A nanobody against a lumazine-binding protein from Prevotellaceae

The target, a Prevotellaceae lumazine-binding protein or one domain of it: MKKFLFFMILSIGLVFASCKKETPDPGYFAGIAAKGYYDLLLEGKYNDFVAGYNQPNRIPKGYHEQLLLNARMFMEQQQEEHKGLAGIHVLHAKADTARHVADVFLQMVYGDSTKEQVVVPMVLVHGDWKMR

The starting binder, a nanobody of 119 residues: QVQLQESGGGLVQAGGSLRLSCAASGTIVSKYIMGWYRQAPGKQREWVAGIYSNGRTNYADFVKGRFTISRDNAKNTVFLQMNSLKPEDTAVYYCNRESLLIGVTIEPWGKGTQVTVSS

A model of the two together, with the target as the first chain:
Amino acid sequence: MKKFLFFMILSIGLVFASCKKETPDPGYFAGIAAKGYYDLLLEGKYNDFVAGYNQPNRIPKGYHEQLLLNARMFMEQQQEEHKGLAGIHVLHAKADTARHVADVFLQMVYGDSTKEQVVVPMVLVHGDWKMR
Amino acid sequence: QVQLQESGGGLVQAGGSLRLSCAASGTIVSKYIMGWYRQAPGKQREWVAGIYSNGRTNYADFVKGRFTISRDNAKNTVFLQMNSLKPEDTAVYYCNRESLLIGVTIEPWGKGTQVTVSS
Repeated sequence: MKKFLFFMILSIGLVFASCKKETPDPGYFAGIAAKGYYDLLLEGKYNDFVAGYNQPNRIPKGYHEQLLLNARMFMEQQQEEHKGLAGIHVLHAKADTARHVADVFLQMVYGDSTKEQVVVPMVLVHGDWKMR
Repeated sequence: QVQLQESGGGLVQAGGSLRLSCAASGTIVSKYIMGWYRQAPGKQREWVAGIYSNGRTNYADFVKGRFTISRDNAKNTVFLQMNSLKPEDTAVYYCNRESLLIGVTIEPWGKGTQVTVSS
């Protein structure tokens, strides 16, 4: 009885382990974070977007304002050149778990239906993926 | 469609010089931040130098005044003058258009140009 129940539990555990093989690639959460930040950019929430950058304690005055300006200028550039940014899709991420970094590959979809693949470097800081 | 063609690499002795060229089509190099990058086998690609639309330049610390980025707007071409070359400068060198969004690079990359510095 006890040995038979143990064998049954092991068999169930193997089935659950097989289901766990559907877990995402290394860097999956970096991909989710990068898309989340870029969706904020798409929505024009520039302060929330730049808050996603890893910012050390000693940043120069005006650095935050430069990040905001760069985000606005980027969106203005895409409006001028491509009729705006229409969508963001994660293609994949290449994680280096030993260094706590990842490169997230995003597909930018523009209003003129053109597409562009960009690479967003990410760092894991206290359990949160940040742009770097 | 943007195309970037790197050239000017080769084999050179340590202490020597090379001038890399990046001919662009489908874009105007003076309108964007243009950058040089390098990648040694088995290593991550690293930024080397950038030139802004207004002509300002910026360099990675490891070049220490040895490299100069420039452009010729009439030829739609970006250059990297590489002086005082060291064996650790051996890599494939790429140019690319830099994003206004800090840290972001644009895919795909060109084939690059091989630079090999012998001791």

Numbering runs sequentially along each chain and follows no antibody scheme. The site on the target combines a helical surface, including Tyr38, Phe49, Met73 and Phe74, with a strand running from Glu116 to Pro121. The binder engages it mainly through CDR3: residues 100 to 102 meet the helices and the loop residue Tyr53, while residues 104 to 107 follow the strand. Binder Arg97 forms a salt bridge with target Glu116, and binder Tyr32, in CDR1, reaches target Gln77 and Glu81.

All structures and binding effects here are computed, and none is measured. Each trial mutates the current lead, initially the starting binder, and is compared with it.

Trial 1. Leucine 100 to tryptophan, isoleucine 102 to proline and glutamate 107 to leucine together are predicted to boost binding greatly. Trp100 keeps target Met73 and Phe74 and extends to Gln77, though a backbone hydrogen bond to Asn70 is absent from this model. Pro102 retains the backbone bond to target Tyr53 and now rests against that residue too. Leu107 meets target Phe105, Gln117 and Val119 as glutamate did, but without placing a charge on a largely nonpolar patch. Better hydrophobic burial plausibly outweighs binder Tyr32 losing target Glu81, although no single mutation can be credited. This becomes the current lead.

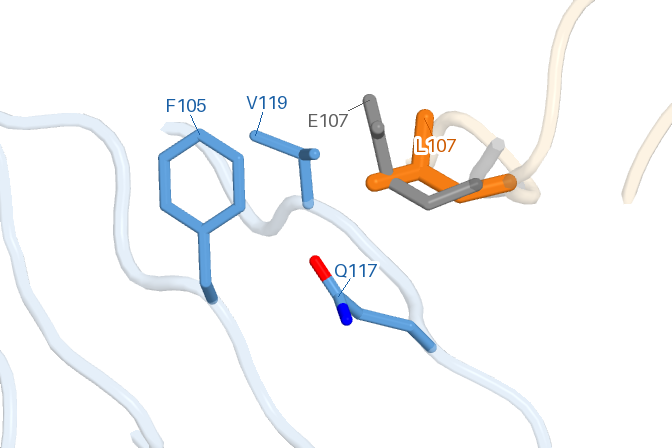
Glutamate 107 to leucine beside target Phe105, Gln117 and Val119, with the old side chain gray, the new one orange and target residues blue. Throughout, dashed lines are the polar contacts of just the one model drawn; only those that persist from model to model count as bonds in the text.

Trial 2. With leucine 101 to valine, the modelled interface deteriorates sharply, and no reliable pose emerges. Leu101 sits among target Tyr38, Phe49, Ala71 and Phe74. Valine is just as nonpolar but one carbon shorter, so it probably underfills this pocket.

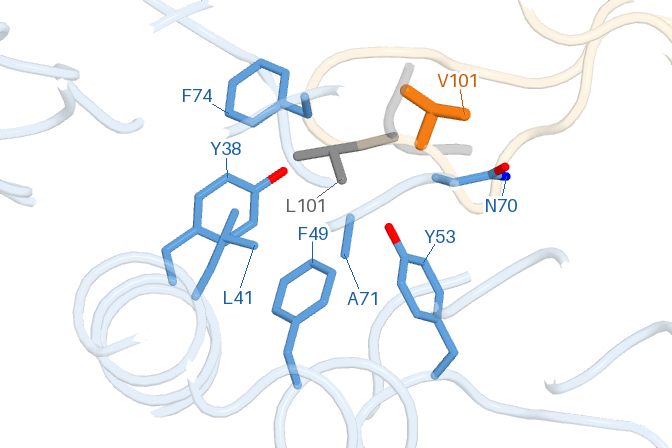
Leucine 101 to valine amid target Tyr38, Phe49, Ala71 and Phe74.

Trial 3. Lysine 31 to arginine, serine 99 to glycine and valine 104 to isoleucine are predicted to diminish binding severely, leaving the binder's placement uncertain. In the lead, these positions meet target Glu81, Phe74 (only just) and Val118, respectively. Glycine may loosen CDR3, but the contacts identify no culprit.

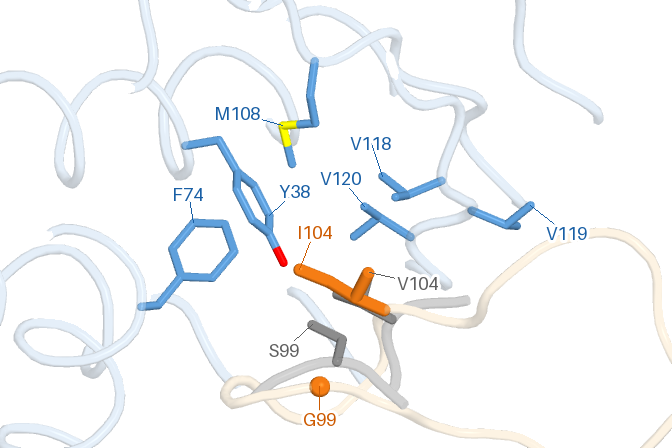
Valine 104 to isoleucine and serine 99 to glycine near target Phe74, Val118 and Val120.

Trial 4. Tryptophan 100 to tyrosine, leucine 101 to isoleucine and isoleucine 106 to leucine leave the modelled interface essentially unchanged. Tyr100 covers the same target residues as tryptophan. Ile101 holds target Phe49, Ala71 and Phe74 but releases Tyr38, Leu106 shifts from target Glu116 to Val118, and binder Pro102 stops packing against target Tyr53. Keeping an aromatic ring and two equally sized aliphatic chains seems tolerable, but the lead stays.

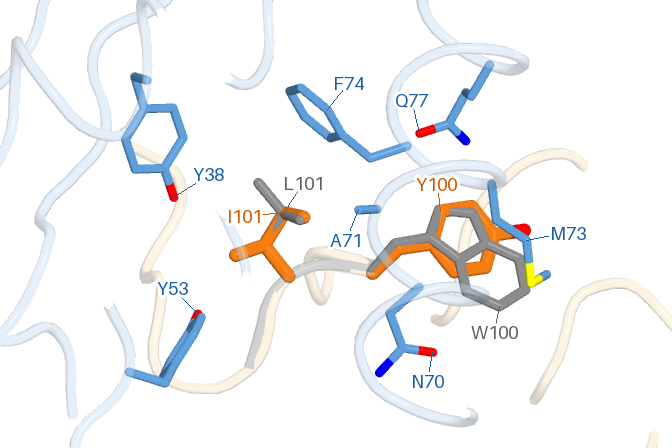
Leucine 101 to isoleucine and tryptophan 100 to tyrosine beside target Tyr38, Ala71, Met73 and Phe74.

Trial 5. After tyrosine 32 to asparagine, valine 104 to tryptophan and leucine 107 to serine, the modelled interface deteriorates badly and yields no dependable pose. Tryptophan may be too bulky where valine met target Val118, while the smaller Asn32 and Ser107 probably surrender packing on target Gln77 and Phe105, respectively.

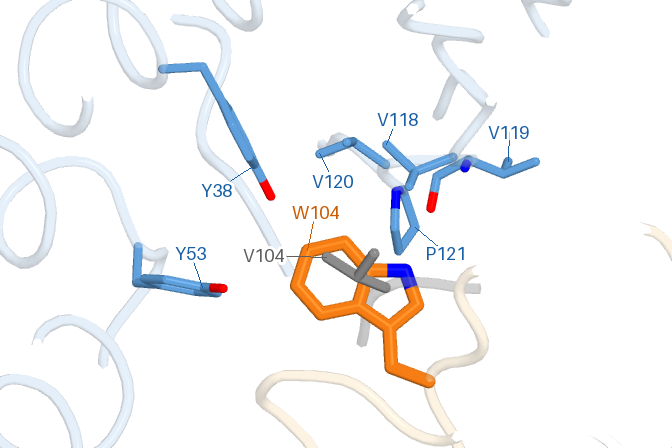
Valine 104 to tryptophan, overlaid on the lead's pose, near target Tyr38, Tyr53 and Val118.

Trial 6. Asparagine 54 to proline improves the modelled interface. Neither residue at this CDR2 position touches the target consistently, so contacts do not explain the gain; proline may stiffen the loop. The mutation joins the current lead.

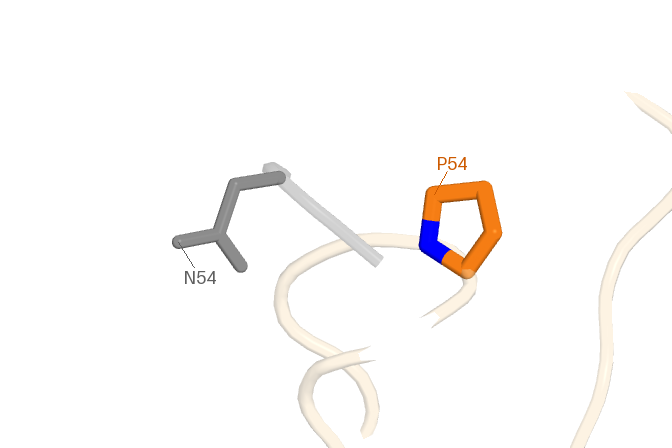
Asparagine 54 to proline in superimposed binders, with no target residue close enough to draw.

Trial 7. Tyrosine 32 to lysine, serine 99 to glycine, tryptophan 100 to threonine and leucine 101 to glutamate bring a steep fall in predicted binding, with no credible pose. Two aromatic contacts with target Gln77 are removed at once. Glu101 would also bury a charge in the hydrophobic pocket, a likely cost that this combination cannot isolate.

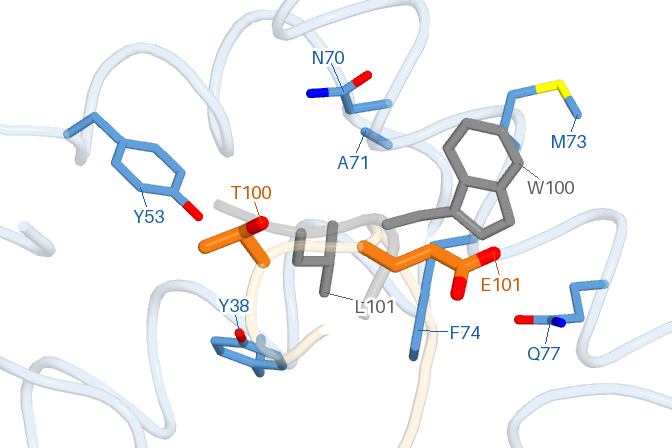
Tryptophan 100 to threonine and leucine 101 to glutamate, overlaid on the lead's pose, near target Tyr38, Met73 and Phe74.

Trial 8. Leucine 101 to glutamine, glycine 103 to glutamate, valine 104 to alanine and threonine 105 to glycine are predicted to diminish binding greatly. The complex cannot be placed with confidence. Glutamine makes the pocket residue polar, alanine offers target Val118 less surface, and Glu103 adds bulk near target Pro121. Gly105 could still pair with the backbone of target Val119, but its flexibility may weaken that pairing.

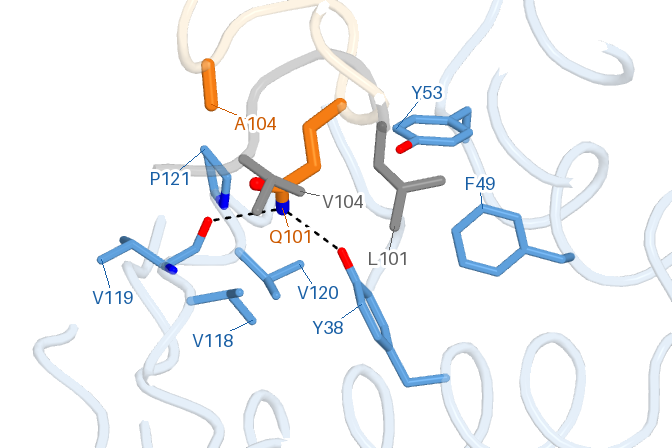
Leucine 101 to glutamine and valine 104 to alanine near target Tyr38, Phe49 and Val118.

Trial 9. With valine 104 to isoleucine, isoleucine 106 to leucine and leucine 107 to tyrosine, the modelled interface deteriorates, though the pose holds. Ile104 trades target Val118 for Phe74 and Val120. Leu106 and Tyr107 keep their predecessors' partners, and binder Trp100 gains packing on target Asn70. The added bulk may fit the strand less well, but the contacts offer no clear cause.

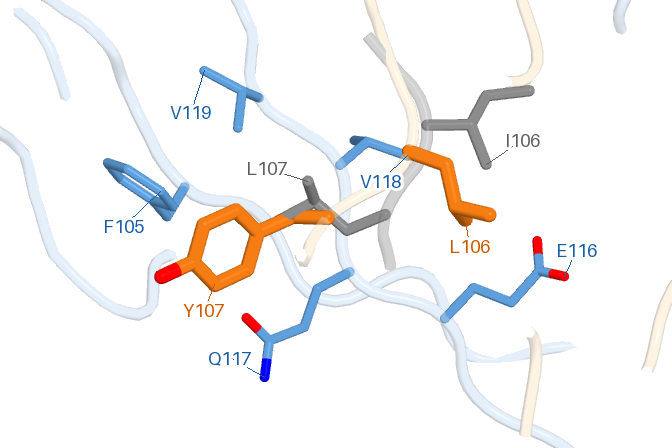
Leucine 107 to tyrosine and isoleucine 106 to leucine along target Phe105, Glu116, Gln117 and Val119.

Trial 10. Leucine 101 to tyrosine is predicted to diminish binding drastically, and no convincing pose remains. The target pocket, lined by Tyr38, Leu41, Phe49, Ala71 and Phe74, probably cannot house a rigid ring with a hydroxyl. Taken with valine, this suggests a narrow size preference.

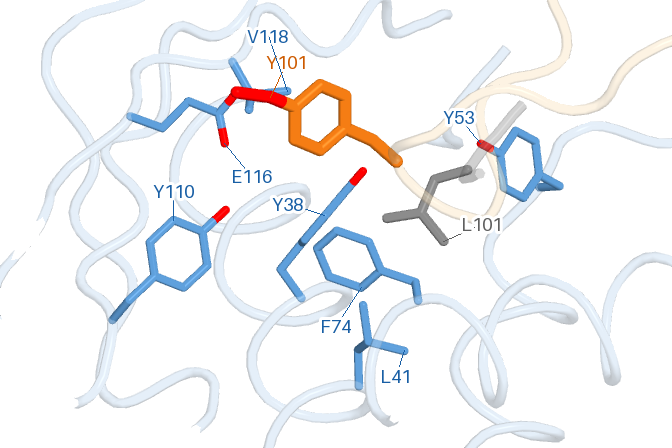
Leucine 101 to tyrosine among target Tyr38, Leu41, Tyr53 and Phe74.

Trial 11. Tyrosine 32 to lysine, tryptophan 100 to leucine and leucine 107 to glycine make the modelled interface deteriorate steeply, without a settled pose. Leucine at 100 formed a complex in the starting binder, so it is unlikely to be the whole explanation. Gly107 leaves no side chain to cover target Phe105 and Val119, and Lys32 removes the ring beside target Gln77.

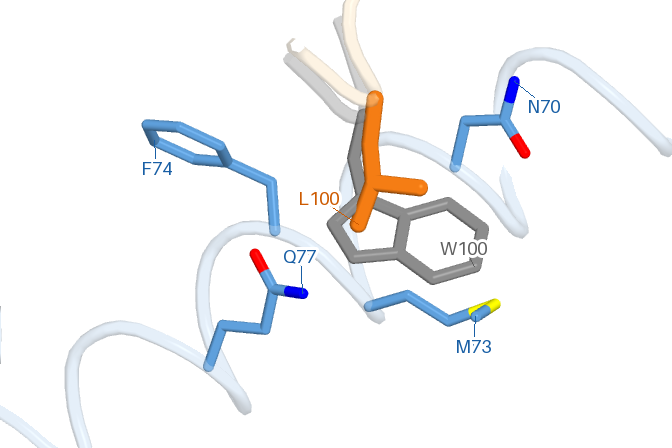
Tryptophan 100 to leucine beside target Asn70, Met73, Phe74 and Gln77.

Trial 12. Valine 29 to isoleucine, isoleucine 33 to arginine, glycine 55 to aspartate and arginine 56 to asparagine are together predicted to boost binding. None of these CDR1 and CDR2 positions has a lasting target contact before or after, so any effect is presumably indirect, perhaps through loop shape. All four enter the current lead.

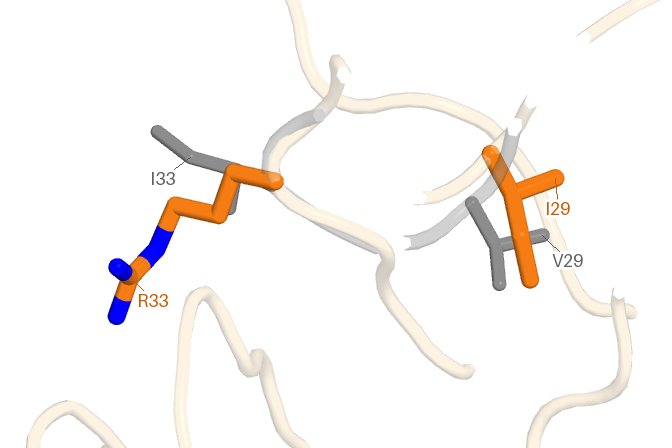
Valine 29 to isoleucine and isoleucine 33 to arginine, with no target residue close enough to draw.

Trial 13. On mutating valine 104 to glutamate, the modelled interface deteriorates so far that no trustworthy pose is found. Valine lies against target Val118, where a carboxylate would probably lose its surrounding water without gaining a partner.

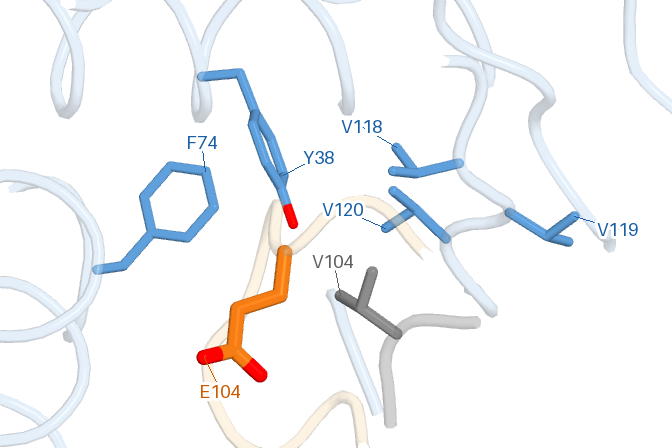
Valine 104 to glutamate, overlaid on the lead's pose, near target Tyr38, Phe74 and Val118.

Trial 14. Lysine 31 to isoleucine, serine 99 to tyrosine, leucine 101 to phenylalanine and leucine 107 to threonine are predicted to diminish binding heavily, leaving the pose unresolved. Phe101 may crowd the pocket even without a hydroxyl. However, Ile31 also removes a positive charge beside target Glu81, Tyr99 adds bulk near target Phe74, and Thr107 offers target Phe105 less nonpolar surface.

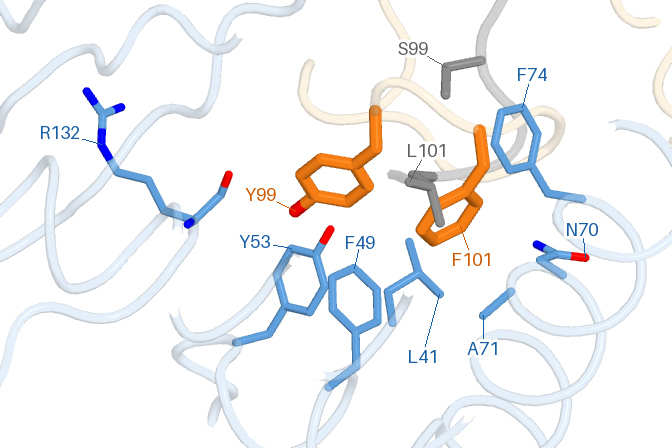
Leucine 101 to phenylalanine and serine 99 to tyrosine near target Leu41, Phe49, Ala71 and Phe74.

Trial 15. Tyrosine 32 to lysine, tryptophan 100 to proline, threonine 105 to isoleucine and leucine 107 to aspartate cause a large drop in predicted binding, although a pose persists. Lys32 gains a salt bridge to target Glu81, but binder Lys31 loses that residue and Gln77. Pro100 gives up target Gln77 and the backbone bond to Asn70, which the lead has regained. Ile105 preserves the backbone pairing with target Val119. Asp107 adds a hydrogen bond to target Gln117 but leaves Phe105 and Val119. The new polar contacts apparently cannot repay these losses.

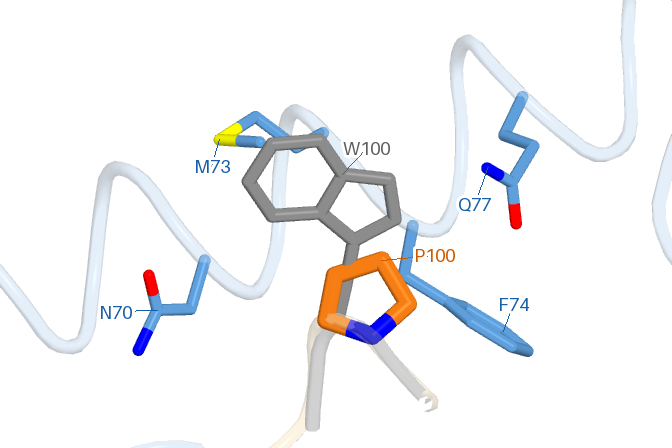
Tryptophan 100 to proline beside target Asn70, Met73, Phe74 and Gln77.

The best design carries the mutations of trials 1, 6 and 12, and its confidently modelled interface is greatly improved over the start: QVQLQESGGGLVQAGGSLRLSCAASGTIISKYRMGWYRQAPGKQREWVAGIYSPDNTNYADFVKGRFTISRDNAKNTVFLQMNSLKPEDTAVYYCNRESWLPGVTILPWGKGTQVTVSS

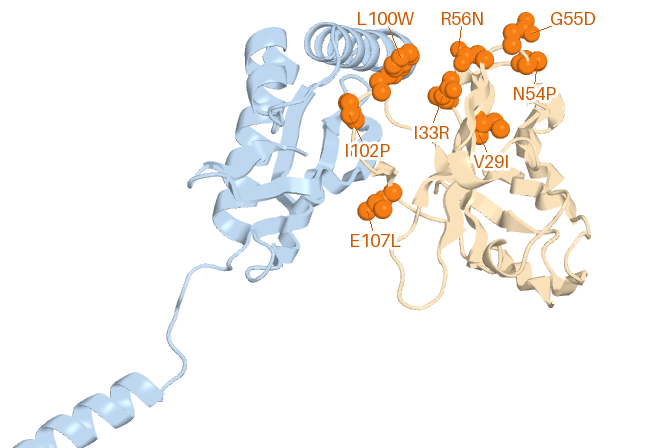
The final complex, with the target pale blue, the binder pale orange and side chains that differ from the start as orange spheres.

The predictions favor a CDR3 that fits nonpolar side chains closely to this target. Binder position 101 wants leucine, or perhaps isoleucine, in the pocket around target Tyr38, Phe49, Ala71 and Phe74; valine and tyrosine are each strongly disfavored. Position 104 suits a compact hydrophobe such as valine against target Val118, and rejects glutamate. Evidence from combined mutations supports an aromatic ring at 100 over target Met73, Phe74 and Gln77, proline at 102 beside target Tyr53, and leucine at 107 on target Phe105 and Val119.

Every lead also keeps the backbone pairing of binder residues 105 and 107 with target Val119 and Gln117, and the final design retains the salt bridge from binder Arg97 to target Glu116. The predictions argue against burying charge, overfilling or underfilling the pocket, and trading hydrophobic cover for isolated polar bonds, while leaving room for gains at CDR1 and CDR2 positions outside the interface.